# Varying a minibinder against a ketosteroid isomerase-like protein

The target, a ketosteroid isomerase-like protein: MSGGIEAVADRFFAAVSTGDVETLEAIYRDDVAVWHNYDDVSQSKAESIRLLGWLTRKVGPLNYVEVRRLVLADGFIQQHVVEVAAAAGDPIRMPAMLRVYCDAEQVSRIEEYVDPTPINSLIPAT

The starting binder, 88 residues long: PSEAARQAEANAQEMLAVMRAMFEQARRAAGEEGDEIDEETERAVRRITATPRGYRIFKGHMRKLALIVQHAPPEEKFQLIREFLELY

Computed backbone of the complex, before any changes:
């Protein structure tokens, strides 16, 4: 089972990295919930895929570096840094940690904890 | 107005202020001035923020929009903001 979970994890992040909507449609359960610490809202399958597809098309691949993964009986935990190319200079880096609930075939829930500090500096003052 | 209606208006005004600030930044990147948003954009923001869930999702995703706009050439920034609104 753990080998199957590792394979799902690899396939999932490869699909997210490039906005591979077809693979995400297959990997996500229809009732998947995708939660982020910064808004405490669970997004649906359609909402998650729509945003990820558009995001990667606009900014290019999401590069996952400094990956550390712990496989569990019902999914995995992964710490990583997401790098996105910038128009100039060093890539934008966003450290994150995920608790992903999955079996050997599909993802049922994602809980993502991300440091919003680098992104917050880009949001205009209100 | 009901409490729900007052909250929806407050949420809309918050997000409209953010949108005006983003358009102002996009104009400055293109060597222009102003923070005006058109009626279509205002209607979209008000529709999205009409519910508490829509407001929370949209506000959370503003972080991603800011990232995209930062990476875009100045002449493409306005259309990217409009495309983002169409996701909702």

The site on the target includes an edge running from Y38 through V41 to Q43, a helix bearing E47, R50, L51, W54 and K58, and a largely nonpolar patch around I92, I119, L122 and P124. The binder lays helix 3 across this surface, with further contacts from helices 1 and 4.

Every structure and every verdict on binding here is computed, not measured. Each round makes one or more changes to the parent sequence, meaning the best design so far, and is judged against it. All changes are in the binder.

## Helices 3 and 4 across the site

Round 1 combines R63M, L65I, Q70I and L80V. Binder R63 lies against target Y38 and I119 and hydrogen bonds to N120. Binder L65 grazes target W54, while Q70 meets target L122 and L80 meets target K58.

Given these changes, predicted binding rises sharply, and the variant becomes the parent sequence. M63 settles among target Y38, V114, P116 and I119, I70 stays on L122, V80 meets W54, and I65 has no lasting partner. Nonpolar side chains at 63 and 70 may suit their greasy surroundings, but no single change can take the credit.

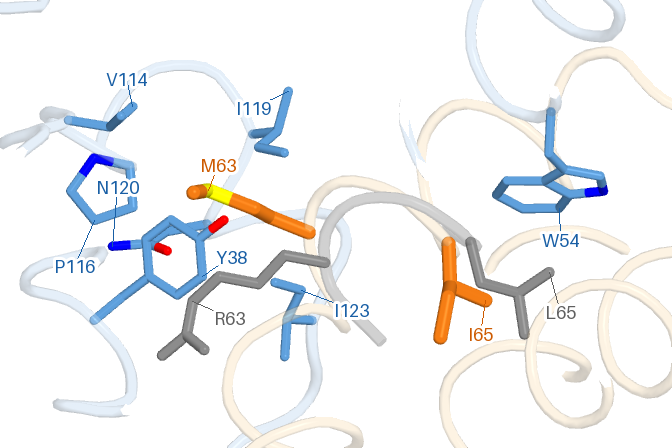
R63M and L65I near target Y38, W54, P116 and I119, with old side chains gray, new ones orange and target residues blue. Throughout, dashed lines are the polar contacts of just the one model drawn; only those that persist from model to model count as bonds in the text.

Round 2 pairs I68V with Y88M. I68 touches target W54, K58 and V59, while Y88, at the binder's tail, rests against target Q43 and E47 and hydrogen bonds to Q43.

Placed in the parent sequence, the pair leaves predicted binding about where it was and is not kept. V68 reaches the same neighbors as isoleucine, so one carbon fewer seems tolerable. M88 makes no consistent contact.

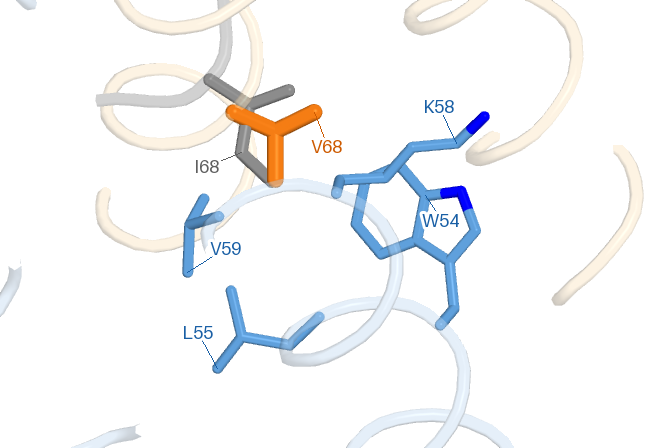
I68V beside target W54, L55, K58 and V59.

## The target's Y38 to E47 stretch

Round 3 tries G60N in helix 3, where the glycine only brushes target Y38 and D39.

With G60N in place, the target is predicted to be engaged far worse than by the parent sequence. No reliable pose emerges. Glycine lets a helix approach another surface closely, so asparagine may simply not fit.

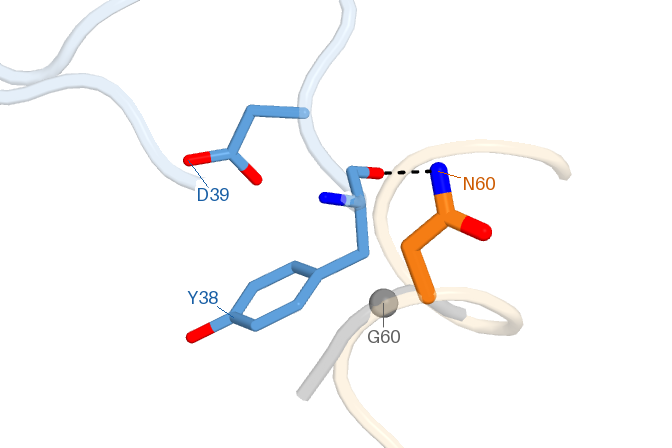
G60N beside target Y38 and D39.

Round 4 makes Y88H, replacing the tyrosine that contacts target Q43 and E47.

For predicted binding, the change is very harmful. H88 only skims target Q43 and L51, and binder H61 loses its hydrogen bond to target Y38. Round 2 gives up that bond and the tyrosine's contacts without a penalty, so the contacts do not explain this result.

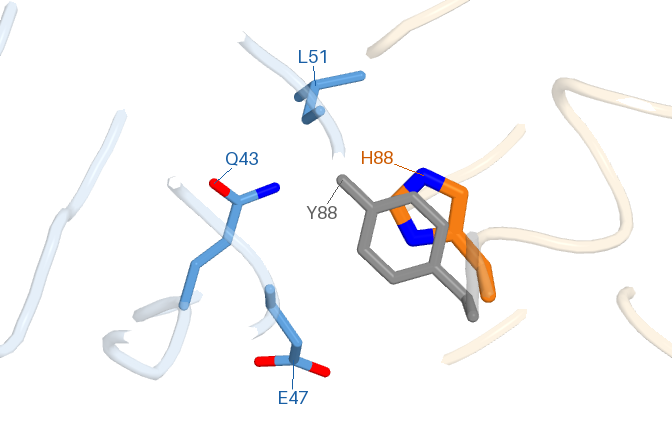
Y88H beside target Q43, E47 and L51.

Round 5 tests R53L. The arginine leans on target V41, hydrogen bonds to the backbone of S42 and forms a salt bridge with E47.

Modelled binding drops steeply, and the binder cannot be placed with confidence. The likely reason is that a leucine side chain offers neither a positive charge nor a hydrogen bond donor.

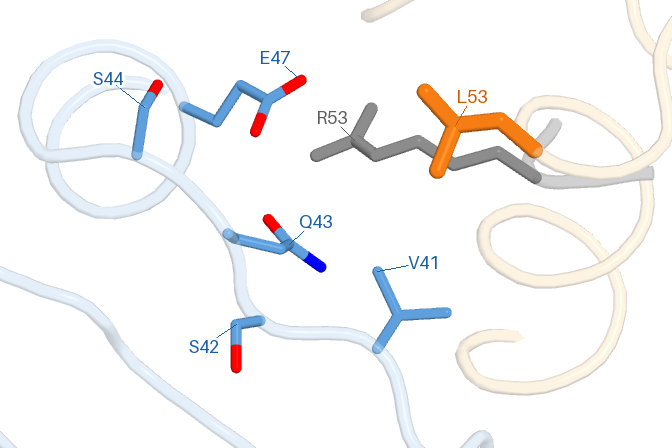
R53L, laid onto the parent's pose, near target V41, S42 and E47.

## Around target W54 and P124

Round 6 makes I68A, shortening the side chain that touches target W54, K58 and V59.

This change shifts predicted binding favorably and joins the parent sequence. A68 still meets W54 and K58. Nearby, binder K64 gains target L51, and binder H61 moves a hydrogen bond from target Y38 to Q43. Alanine may let the helix settle in a way that the smaller trim to valine does not.

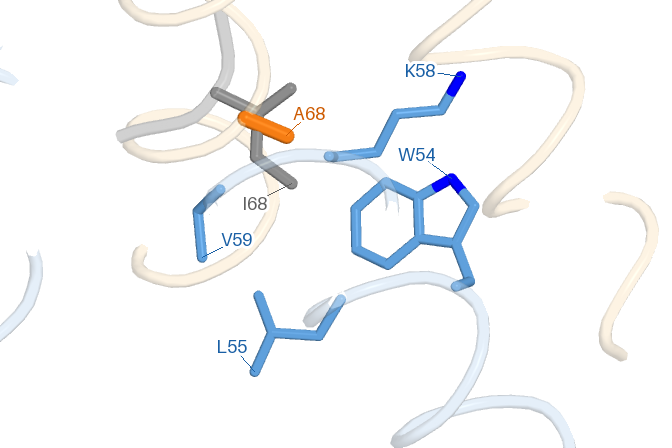
I68A beside target W54, L55, K58 and V59.

Round 7 tries M22F in helix 1, where the methionine rests on target P124.

With F22, the target is expected to be engaged about as well as by the parent sequence, which stays unchanged. The ring reaches target I123 as well as P124, but other contacts fade, including binder L67 with target I92. The gains and losses may cancel.

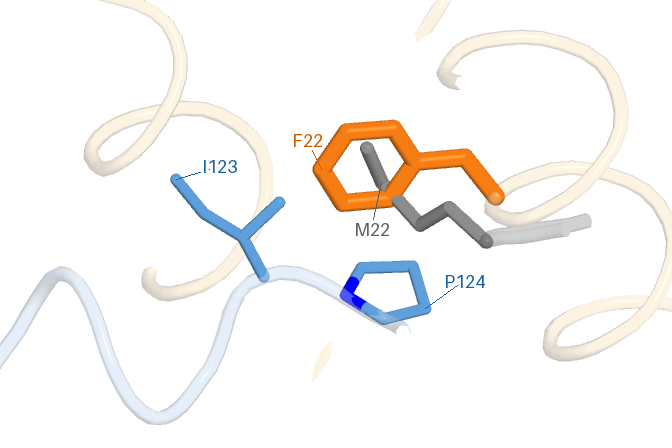
M22F near target I123 and P124, with the old binder laid onto the new pose.

Round 8 tests L87W in helix 4. The leucine nestles against target R50, L51 and W54, and its backbone hydrogen bonds to R50.

The change is harmful to computed binding. W87 keeps contact with R50 but loses L51, W54 and the hydrogen bond, suggesting that the broad ring cannot sit where leucine does.

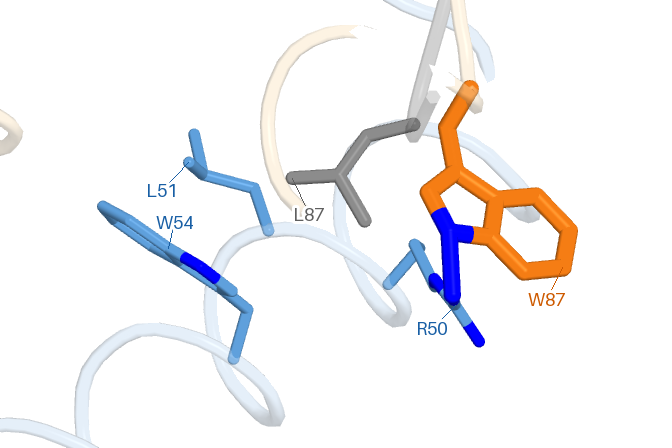
L87W beside target R50, L51 and W54.

## Helix 1 and the first half of helix 3

Round 9 combines A21V, R56Y, G60E and E83D. A21 touches target P124, R56 lies on target V41, G60 brushes target Y38 and D39, and E83 forms a salt bridge with target K58.

Predicted binding falls a long way, leaving no trustworthy pose to inspect. A glutamate beside target D39 could bring both crowding and charge repulsion, though any of the other changes may contribute.

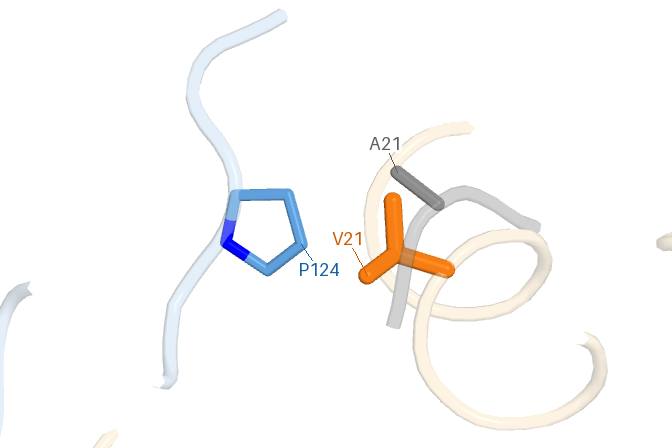
A21V, laid onto the parent's pose, near target P124.

Round 10 pairs V18M with M63G. V18 contacts target T126, and M63 sits against target Y38, P116 and I119.

Together they leave modelled binding roughly where it was, and neither is kept. M18 still meets T126, while G63 makes only glancing contact. Binder A66 picks up target I123 and binder H61 changes partners, which may compensate. At least in this pairing, the methionine at 63 appears dispensable.

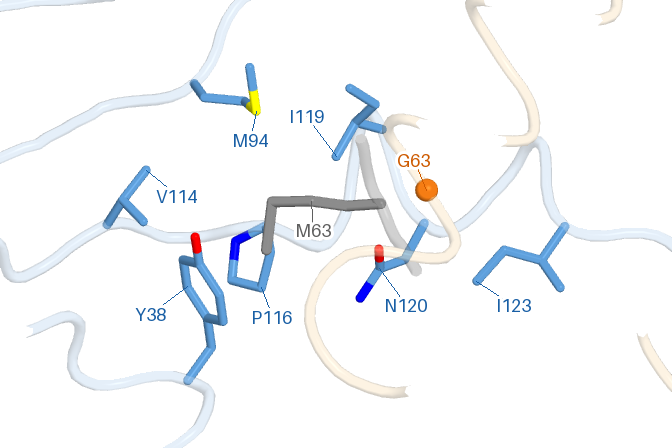
M63G among target Y38, P116, I119, N120 and I123.

Round 11 makes Q25E and G60A. Both old residues sit at the edge of contact, Q25 with target S121, L122 and P124, and G60 with target Y38 and D39.

With these in place, the target is predicted to be engaged worse than by the parent sequence. E25 meets L122 and A60 meets D39, but binder V18, M22 and R53 lose their contacts with target T126, P124 and V41, respectively. Even a methyl group at 60 may nudge the binder outward, although Q25E could share the blame.

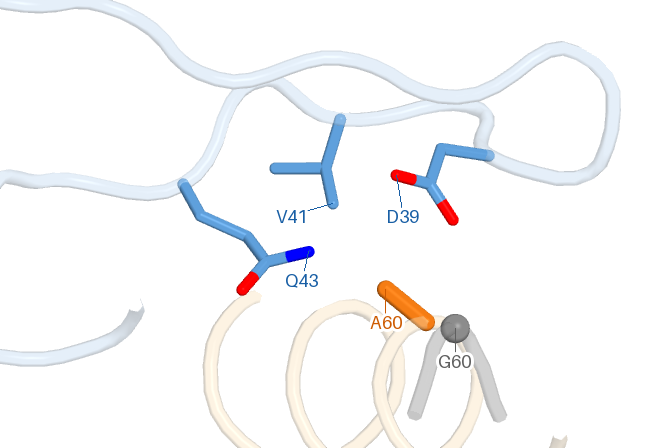
G60A near target D39, V41 and Q43, with the old binder laid onto the new pose.

Round 12 combines E14T and G60F. E14 scarcely reaches target T126, and G60 again faces target Y38 and D39.

For computed binding, the pair is severely harmful. T14 finds no stable partner. F60 presses against Y38 and D39, while binder R53 loses its hydrogen bond to target S42 and binder I57 leaves target V41. The ring plausibly makes its own contacts by displacing its neighbors, though its effect is not isolated.

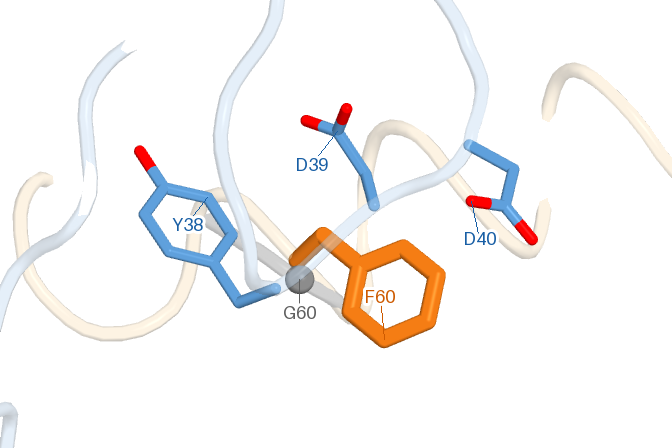
G60F beside target Y38, D39 and D40.

Round 13 tries A17T, at an alanine that lightly touches target T126.

Predicted binding stays about level, and the parent sequence stands. T17 is just as loosely involved with T126, so this position probably has room to spare.

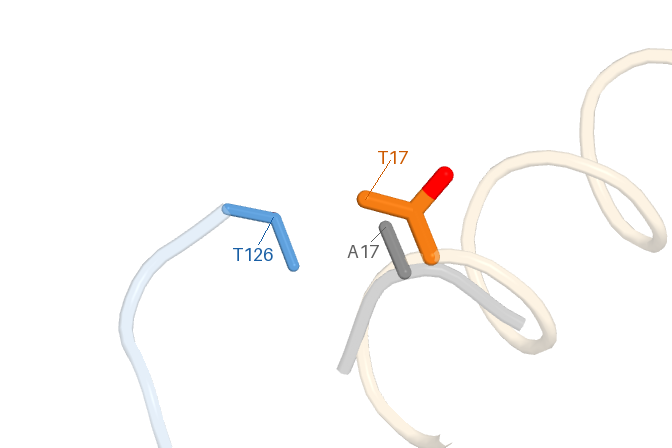
A17T beside target T126.

Round 14 makes R53V, replacing the arginine that links to target V41, the S42 backbone and E47.

The change shifts predicted binding very unfavorably. V53 keeps the V41 contact but makes neither the hydrogen bond nor the salt bridge. Taken with R53L, this suggests that nonpolar contact cannot stand in for arginine's charged tip.

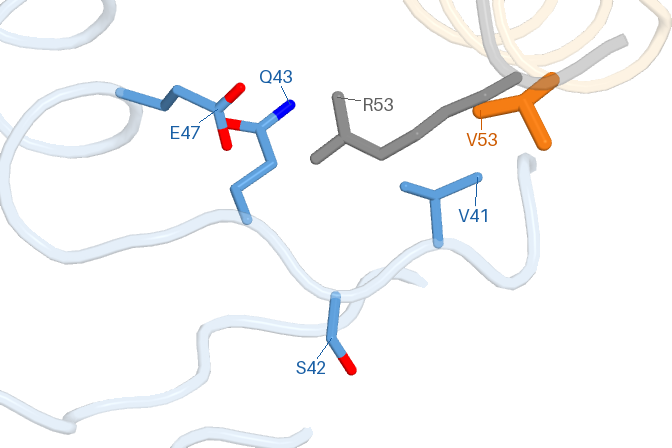
R53V beside target V41, S42, Q43 and E47.

## Helix 3 and the target's nonpolar surface

Round 15 combines I57Q, L67V, I70M and E83R. I57 rests on target V41, L67 on target I92 and M94, and I70 on target L122, while E83 pairs with target K58.

This variant is expected to engage the target far worse than the parent sequence does. Q57 keeps only faint contacts, V67 meets target V84 and M94, and M70 spreads over target I92, I119 and L122, adding a backbone hydrogen bond to A87. R83 puts a positive charge near K58. That repulsion and the loosened grip on V41 are plausible causes, but they cannot be separated from the rest.

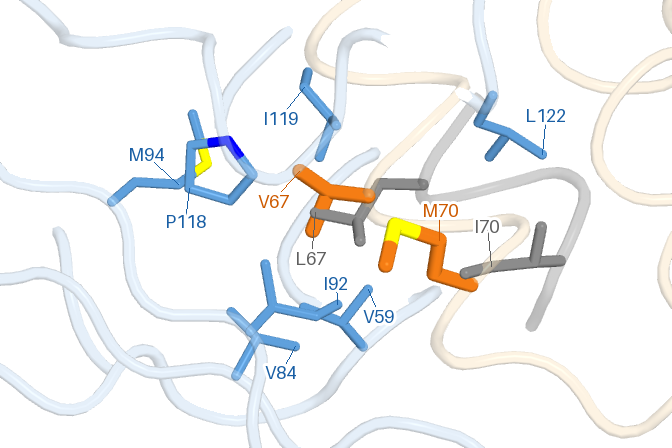
L67V and I70M among target V84, I92, M94, I119 and L122.

Round 16 pairs K64L with I65L. K64 hydrogen bonds to target Y38 and lies along L51 and L55, while I65 grazes target W54.

For predicted binding, the pair is beneficial, and both changes enter the parent sequence. L64 keeps L51 and L55 without the hydrogen bond, L65 rests against W54, and binder M63 extends to target N120 and I123. Leucine at 64 may cover this nonpolar surface without the cost of burying a charge, though the closer fit at 65 could matter too.

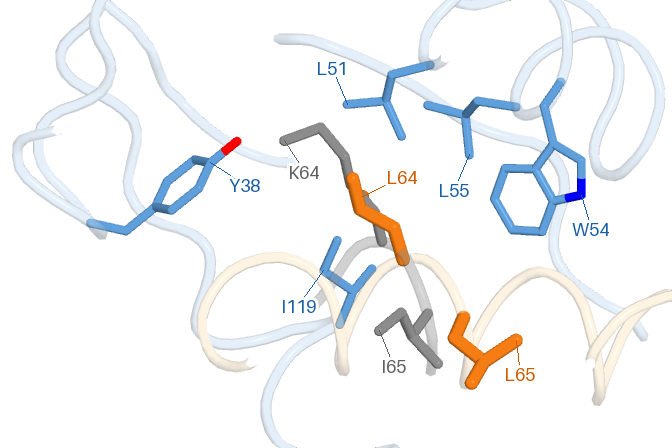
K64L and I65L near target Y38, L51, W54 and L55.

Round 17 tests A21W and L67I. A21 touches target P124, and L67 now sits among target V59, V84, I119 and L122.

Placed in the parent sequence, these shift modelled binding unfavorably. W21 spans target L122, I123 and P124, but binder A17, M22 and M62 lose contacts in that region. I67 gains target M94 and gives up V59 and L122. The tryptophan may crowd out its neighbors, or isoleucine's branching may fit less well.

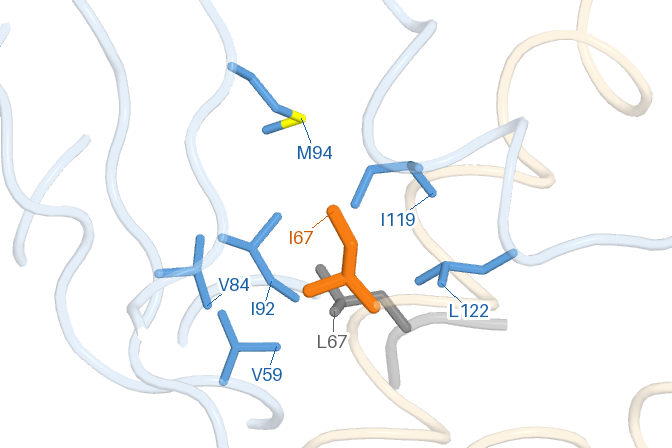
L67I among target V59, V84, M94, I119 and L122.

## What this target wants from a binder

The best design comes from round 16 and is predicted to bind far better than the start. It carries R63M, K64L, I68A, Q70I and L80V, with position 65 back at its original leucine.

Its sequence: PSEAARQAEANAQEMLAVMRAMFEQARRAAGEEGDEIDEETERAVRRITATPRGYRIFKGHMMLLALAVIHAPPEEKFQVIREFLELY

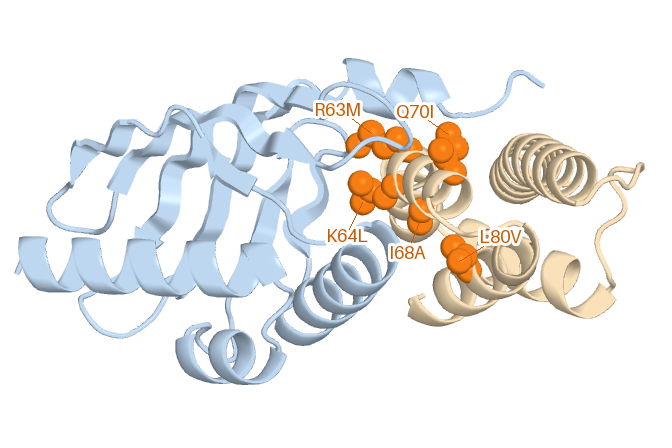
The final complex, with the target pale blue, the binder pale orange and side chains that differ from the start as orange spheres.

The predictions favor a mostly nonpolar face on helix 3. Leucines at 64 and 65 cover target L51, L55 and W54, with a small alanine at 68 beside them. Leucine at 67 and isoleucine at 70 meet the patch around target L122. Methionine fits at 63, though it does not appear essential. On helix 4, leucine is preferred to tryptophan at 87, against target R50, L51 and W54.

They also favor matching charges around that face. Arginine at 53, reaching target E47 and the S42 backbone, has the clearest support. Glutamate at 83 complements target K58, although it is only ever changed alongside other residues.

The predictions argue against any side chain at 60, opposite target Y38 and D39, since every variant without that glycine fares worse. They also disfavor histidine at 88, for unclear reasons, and less certainly bulk at 21. Several variants add contacts at the changed residue and still rank lower, so the side chains favored are those that fit without disturbing the rest of the interface.